# A minibinder against a Helicobacter DUF2018 family protein

The surface this binder covers on its target, a DUF2018 family protein from Helicobacter, is mostly helical and mixes hydrophobic, polar and charged side chains. It is formed by two stretches of chain, one near each terminus. The binder has 79 residues and three helices.

Target sequence: MRDYSELEIFEGNPLDKWNDIIFHASKKLSKKELERLLELLALLETFIEKEDLEEKFESFAKALRIDEELQQKIESRKTDIVIQSMANILSGNE

Starting binder sequence: SLEDKTVAYIFFFANYLKKTGQASERNFGYLFRVLIKYYERQLKKAEGDEEKVAKVKEDYEEDYAELTKLKKEALALQQ

Predicted structure:
């Protein structure tokens, strides 16, 4: 029997669900996923530096404040990242 | 527990993707992967108990069909 607990989980947004998952997963799975995200961030920052894109990226980030189309694109990508991250954690073989 | 909530998370995101017009083959692919892995674990837990195994398989078929329906509806709305 499906119960009322599923109704509560349907409330909130993707980041709320990601937080629930990361804080309640096993330490091994959460550590692995957090490290993966940090490694990816480091790779991206290194790429930006190596390609001399720092100024261009800063301009892009400033434009975000007033560009609604870009804001929507970023929100969609964030949702995709959250779903992939959830899948990495919930599909783990721990 | 997080394991008890896994199917609910899958359907939260499936409904969120449909509602927001953000569904894709890729992101539903992740949801199916989670569903399949979840039921693989449930079958292993039920191993040796014929009634539990039958229930797990029945639940899997139901959830798989519903997720498939949501994917088709979500993608159709975005056309």
């Amino acid at each position: 029997m499906r119960d009322y607990s599923e109704l509560e989980i349907f409330e909130g947004n993707p980041l709320d669900k990601w937080n629930d998952i990361i804080f309640h997963a096993s330490k091994k799975l959460s550590k692995k996923e957090l490290e993966r995200l940090l490694e990816l961030l480091a790779l991206l920052e290194t790429f930006i530096e190596k390609e001399d894109l720092e100024e261009k990226f800063e301009s892009f980030a400033k434009a975000l404040r007033i560009d609604e189309e870009l804001q929507q694109k970023i929100e969609s990508r964030k949702t995709d990242i959250v779903i992939q991250s959830m899948a990495n954690i919930l599909s783990g073989n721990e | 527990s997080l394991e008890d909530k896994t199917v609910a998370y899958i359907f939260f995101f499936a409904n969120y993707l449909k509602k927001t017009g953000q569904a894709s083959e890729r992101n539903f692919g992740y949801l199916f992967r989670v569903l399949i892995k979840y039921y693989e674990r449930q079958l292993k837990k039920a191993e040796g108990d014929e009634e539990k195994v039958a229930k797990v398989k029945e639940d899997y078929e139901e959830d798989y069909a519903e997720l498939t329906k949501l994917k088709k509806e979500a993608l159709a709305l975005q056309q």

Everything said here about structure and binding comes from computed predictions, not measurements. Each variant is made from the running best and compared with it, and every substitution is in the binder.

## Helices 1 and 2 against the target

The combination Leu2Met + Asn27Asp + Leu75Phe is predicted to boost binding and becomes the running best. Met2, early in helix 1, covers the same target residues as leucine: Ile21, His24, Ala25 and Leu90. In helix 2, Asp27 still touches the target's Ile83, but gives up a hydrogen bond to its Asp80 and puts two negative charges close together. Phe75, in helix 3, makes no stable contact. These contacts do not explain the gain.

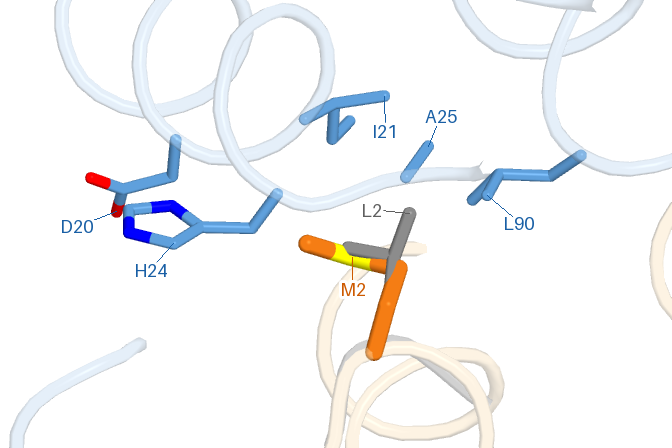
Leu2Met beside target Ile21, His24, Ala25 and Leu90, with the old side chain gray, the new one orange and the target's residues blue. Here and below, any dashes link polar atoms that lie close in one sampled model; some don't hold up in repeat predictions, and the text doesn't count them.

With Tyr9Lys + Arg33Leu + Arg41Ile, binding is predicted to diminish sharply, and no reliable bound arrangement emerges. The binder's Tyr9 lies against target Ile9, Lys17, Asp20 and Ile21, so a lysine there would replace a broad ring with a positive charge near Lys17. In helix 2, Arg33 only grazes the target, while Arg41 donates a hydrogen bond to the backbone of target Leu90 that an isoleucine side chain cannot supply.

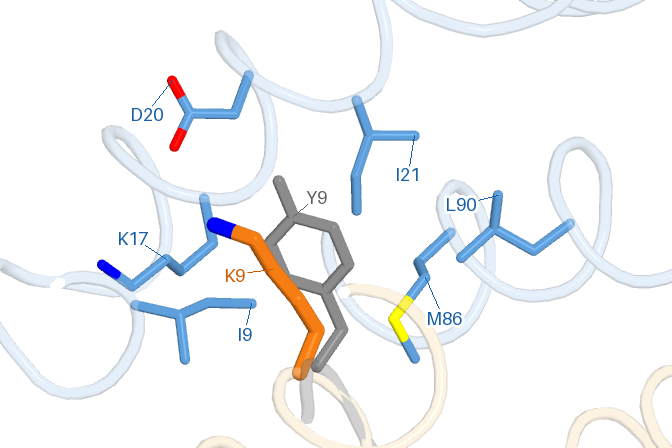
Tyr9Lys, laid onto the earlier design's pose, near target Ile9, Lys17, Asp20 and Ile21.

Tyr9Asn + Phe12Glu + Tyr30Ser is computed to be strongly unfavorable, again leaving the binder's placement uncertain. Besides Tyr9, it removes Phe12, which rests on target Phe10, Gly12, Asn13 and Lys17, and Tyr30, which covers target Ile83, Gln84 and Ala87. Exchanging these rings for smaller polar or charged groups probably sacrifices much of the buried surface.

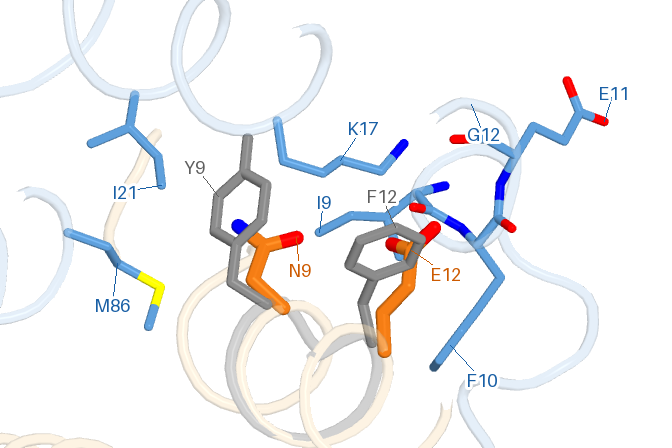
Tyr9Asn and Phe12Glu, laid onto the earlier design's pose, near target Ile9, Phe10, Gly12, Lys17 and Ile21.

The pair Val34Phe + Glu62Gln is predicted to diminish binding greatly. Val34, in helix 2, sits on the target's Ala87, and phenylalanine extends to its Met86 and Leu90 as well. However, the binder's Met2 loses its own contact with Leu90, suggesting that the ring crowds the interface. Gln62, in helix 3, gives up only a glancing contact with target Arg2.

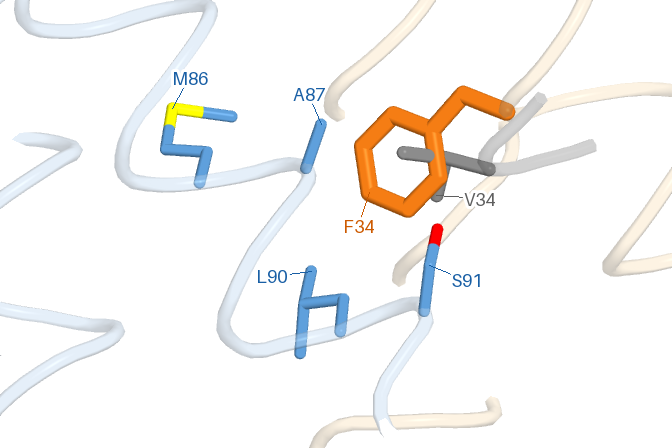
Val34Phe beside target Met86, Ala87, Leu90 and Ser91.

Lys5Glu + Arg26Ile + Tyr30Gly is computed to be unfavorable. Glu5 loses lysine's faint contact with target Ile9, and Ile26 reaches target Gln84 with a backbone hydrogen bond and some packing. Gly30 loses tyrosine's packing on target Ile83 and its hydrogen bond to Gln84. Glycine also tends to destabilize helices, so both fold and interface may suffer.

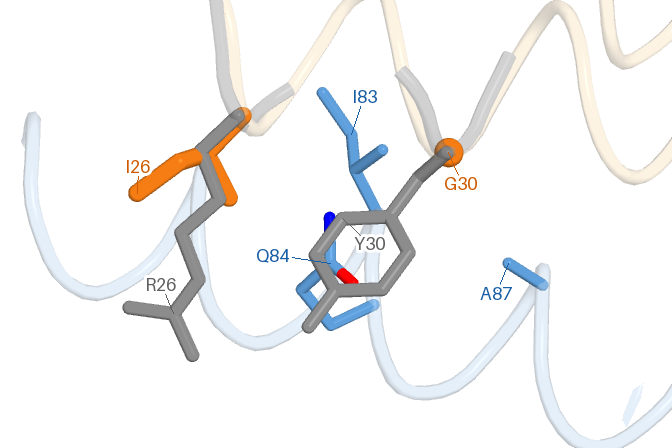
Tyr30Gly and Arg26Ile near target Ile83, Gln84 and Ala87.

## Around the target's Ile21 and Leu90

Thr6Ile + Ile10Val, both in helix 1, is computed to be favorable and becomes the running best. Threonine scarcely reaches the target's Leu90, whereas Ile6 packs against it. Replacing a hydroxyl with hydrocarbon suits a leucine neighbor and is the likelier source of the gain, since position 10 has no stable target contact before or after. Met2 also picks up a contact with target Asp20.

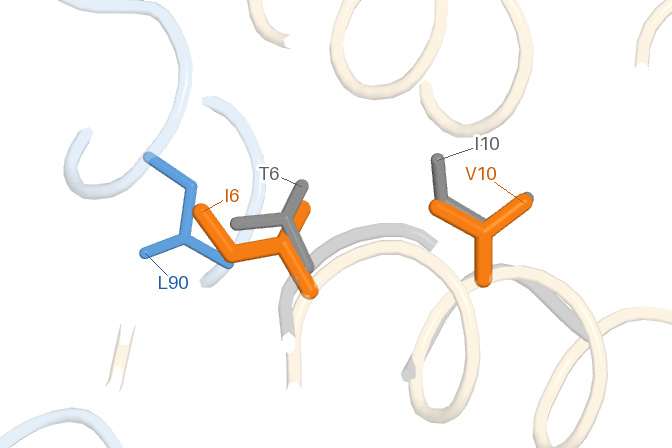
Thr6Ile and Ile10Val, shown with target Leu90.

A large drop in binding is predicted for Met2Leu + Ala8Asp + Val34Leu + Asp59Glu. Leu2 keeps most of methionine's partners but misses target Asp20. Asp8 brings a charge against the hydrophobic target Ile9 and loses alanine's contact with target Tyr4. Leu34 shifts off target Ala87 toward Met86 and Ser91, and Glu59 loses aspartate's salt bridge to target Arg2. Any of these could contribute.

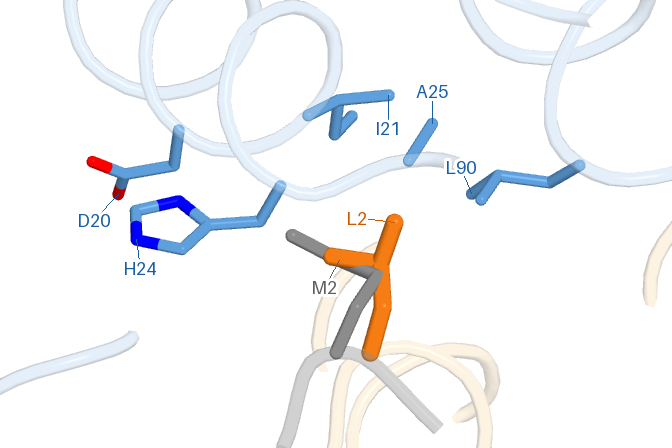
Met2Leu beside target Asp20, Ile21, His24, Ala25 and Leu90.

Tyr9Val + Asp27Glu is predicted to diminish binding. Of tyrosine's target partners, the short valine keeps only Ile9, losing Lys17, Ile21 and a hydrogen bond to Asp20. Glu27 gains a hydrogen bond to the backbone of target Asp80 but stays near its negative charge. The lost packing at position 9 is a plausible cause.

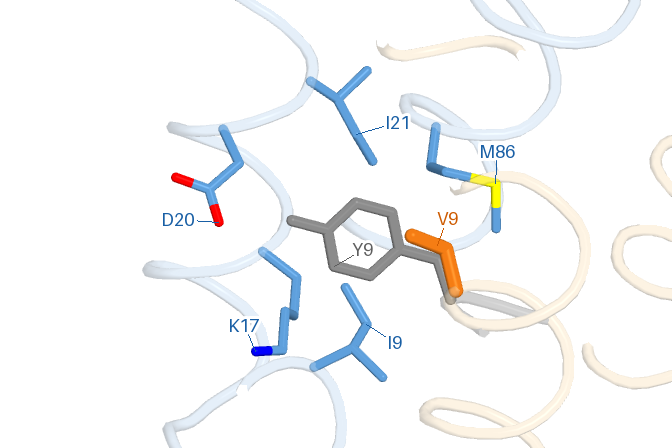
Tyr9Val near target Ile9, Lys17, Asp20 and Ile21.

Arg33Met + Leu70Val is computed to be roughly neutral, and the running best stays. Methionine lies against the target's Ser91 just as arginine does, and position 70, in helix 3, has no stable target contact. A positive charge at position 33 therefore looks dispensable.

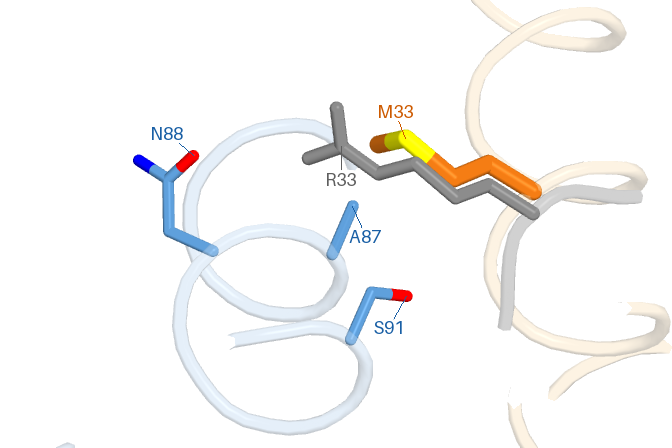
Arg33Met near target Ala87, Asn88 and Ser91.

## The two ends of helix 1

Phe12Tyr + Leu17Phe + Arg26Lys + Glu62Asp is computed to be highly unfavorable. Tyr12 gains a hydrogen bond to the backbone of target Gly12 but loses packing on Gly12 and Asn13. Phe17 keeps leucine's contact with target Ile83 and adds Thr79. Lys26 loses the hydrogen bond to target Gln84, and the shorter Asp62 loses a salt bridge to target Arg2. Farther away, Met2 comes off target Asp20 and Ile21, so the larger side chains may be shifting helix 1.

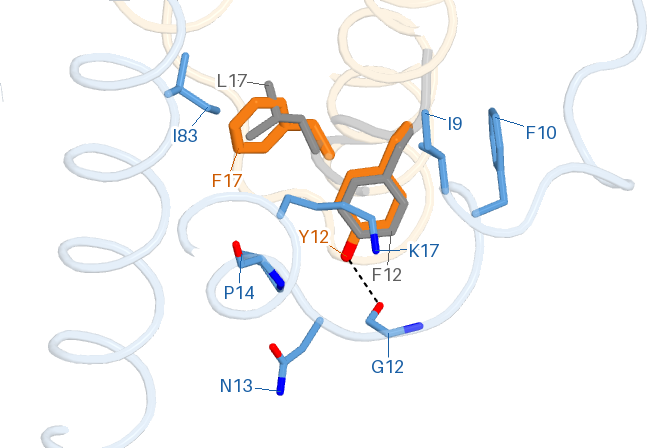
Phe12Tyr and Leu17Phe near target Phe10, Gly12, Asn13, Lys17 and Ile83.

Binding is predicted to diminish steeply with Phe11Tyr + Phe12Leu + Lys55Phe + Asp59Ser. Tyr11 leaves the target's Tyr4 and Phe10 and just brushes its Arg2. Leu12 touches only target Ile9, abandoning the surface that phenylalanine covers, which suggests that hydrophobicity alone is not enough here. Ser59 loses the salt bridge to Arg2, while position 55 has no stable contact either way.

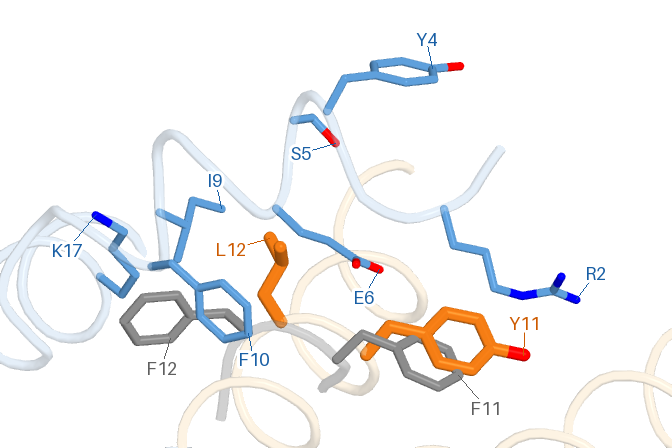
Phe12Leu and Phe11Tyr near target Arg2, Tyr4, Ile9, Phe10 and Lys17.

For Met2Val + Asp27Trp + Glu58Gln, the computed effect is strongly unfavorable. Val2 keeps the target's His24 and Ala25 but falls short of Asp20, Ile21 and Leu90. Trp27 replaces the like-charge pairing at target Asp80 with a hydrogen bond, and position 58 has no stable contact. The shortened reach at position 2 is the most visible loss, though tryptophan's bulk could also matter.

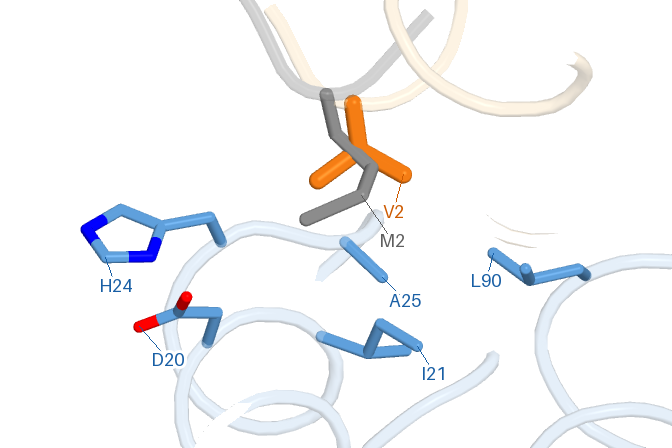
Met2Val near target Asp20, Ile21, His24, Ala25 and Leu90.

Phe12Trp + Gln22Arg + Arg33Phe + Glu58Leu is predicted to diminish binding. The larger Trp12 adds target Ile9 and Pro14 and a hydrogen bond to the Ile9 backbone, but leaves target Phe10. In the binder's loop, Arg22 loses glutamine's hydrogen bond to target Ser76. Phe33 still touches target Ser91, and Leu58 makes no stable contact. The ring's wider coverage apparently does not offset the other changes.

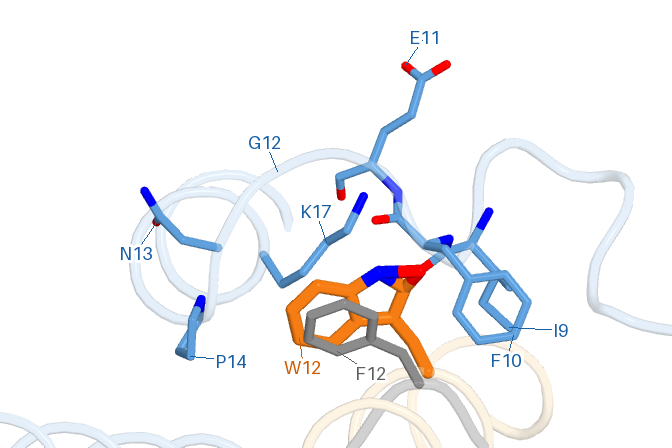
Phe12Trp near target Ile9, Phe10, Gly12, Asn13, Pro14 and Lys17.

## Along the target's C-terminal helix

Gln22Leu + Tyr30Asn is computed to be unfavorable. Leu22 still touches the target's Ser76 but cannot hydrogen-bond to it. Asn30 preserves the hydrogen bond to target Gln84 and the contact with Ala87, yet loses Ile83. Either loss could account for the result.

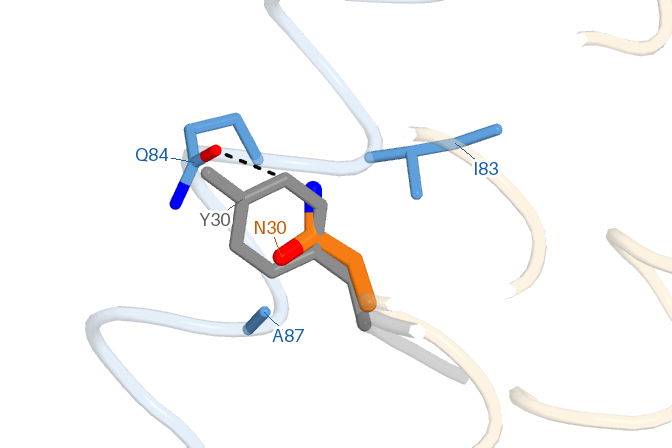
Tyr30Asn near target Ile83, Gln84 and Ala87.

Met2Phe + Leu31Tyr + Arg41Met is also predicted to diminish binding. Phe2 keeps methionine's target partners except Asp20, and Tyr31 adds target Met86 to leucine's contact with Ile83. Met41 loses the hydrogen bond to the backbone of target Leu90. The binder's Lys5 and Tyr9 also lose their salt bridge and hydrogen bond to Asp20, so the cost cannot be assigned to one site.

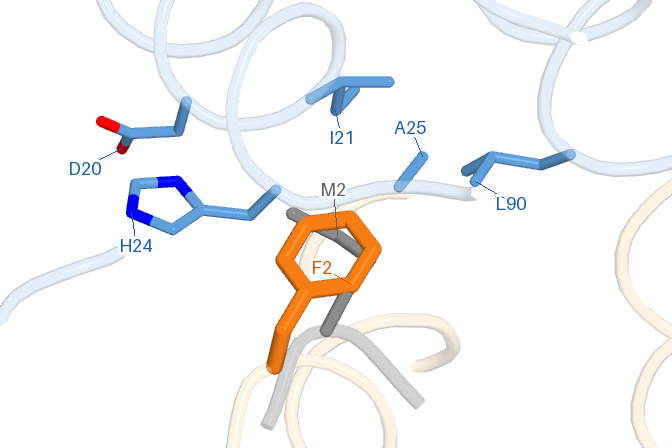
Met2Phe beside target Asp20, Ile21, His24, Ala25 and Leu90.

Tyr30Val + Lys37Ile leaves predicted binding about the same and is not carried forward. Val30 loses the target's Gln84 and Ala87 but keeps Ile83, and Ile37 touches target Ser91 as lysine does. Glycine and asparagine at position 30 both lose Ile83 in unfavorable variants, so this hydrophobic contact may matter more than the Gln84 hydrogen bond. New hydrogen bonds from Gln22 to target Thr79 and from Arg41 to the Ser91 backbone may also compensate.

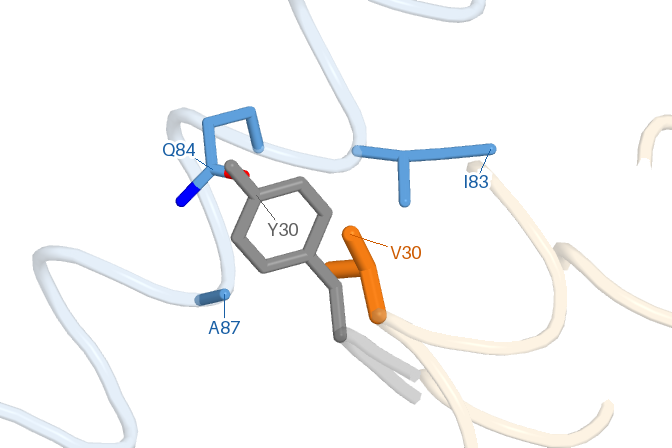
Tyr30Val near target Ile83, Gln84 and Ala87.

## Around the target's Glu8 and Asp20

Lys5Arg + Tyr9Ile + Glu62Ala + Glu66His is predicted to boost binding and becomes the running best. Lysine forms a salt bridge with target Asp20, whereas arginine's broad guanidinium group bridges both Glu8 and Asp20, despite the nearby positive charge of target Lys17. The binder's Ile9 gives up most of tyrosine's contacts but holds target Ile21, which valine misses. Ala62 loses the salt bridge to target Arg2, and His66 makes no stable contact. The added salt bridge, and Phe12's new packing on target Ile9 and Pro14, may outweigh these losses.

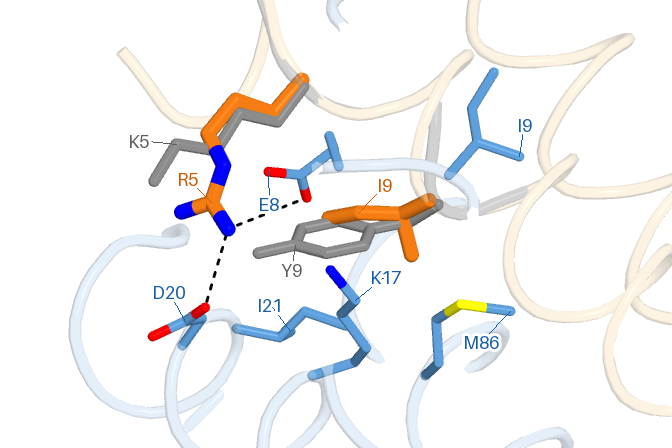
Tyr9Ile and Lys5Arg near target Glu8, Ile9, Lys17, Asp20 and Ile21.

## What the target wants from a binder

The best design overall combines Leu2Met + Lys5Arg + Thr6Ile + Tyr9Ile + Ile10Val + Asn27Asp + Glu62Ala + Glu66His + Leu75Phe. It is predicted to bind far better than the starting design, with a confidently modelled interface.

Final binder sequence: SMEDRIVAIVFFFANYLKKTGQASERDFGYLFRVLIKYYERQLKKAEGDEEKVAKVKEDYEADYAHLTKLKKEAFALQQ

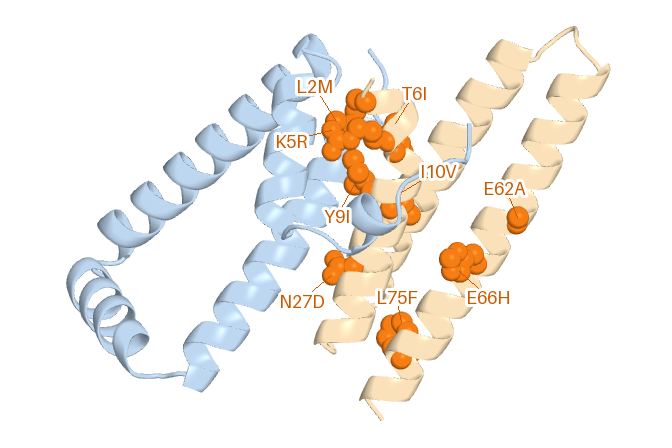
The whole final complex, with the target pale blue, the binder pale orange and the side chains that differ from the start as orange spheres.

Substitutions always arrive in groups, so preferences at single positions are inferences. On helix 1, the predictions favor hydrophobic side chains that reach the target's Ile21 and Leu90: methionine at 2, isoleucine at 6, and isoleucine or tyrosine at 9. They favor arginine at 5, between target Glu8 and Asp20, and phenylalanine at 12, over the target's Gly12 loop, where every replacement belongs to an unfavorable variant. The binder's Phe13 covers target Pro14, Lys17, Val82, Ile83 and Met86, but is never varied.

On helix 2, they favor tyrosine or valine at 30 against target Ile83, a compact valine at 34 against Ala87, and arginine at 41 for the Leu90 backbone. In the preceding loop they favor glutamine at 22, beside target Ser76. Positions 33 and 37 appear tolerant, and the salt bridge from position 62 looks expendable.

The predictions argue against valine at 2 or 9, lysine or asparagine at 9, a charge at 8 or 12, glycine or small polar residues at 30, and extra bulk at 34.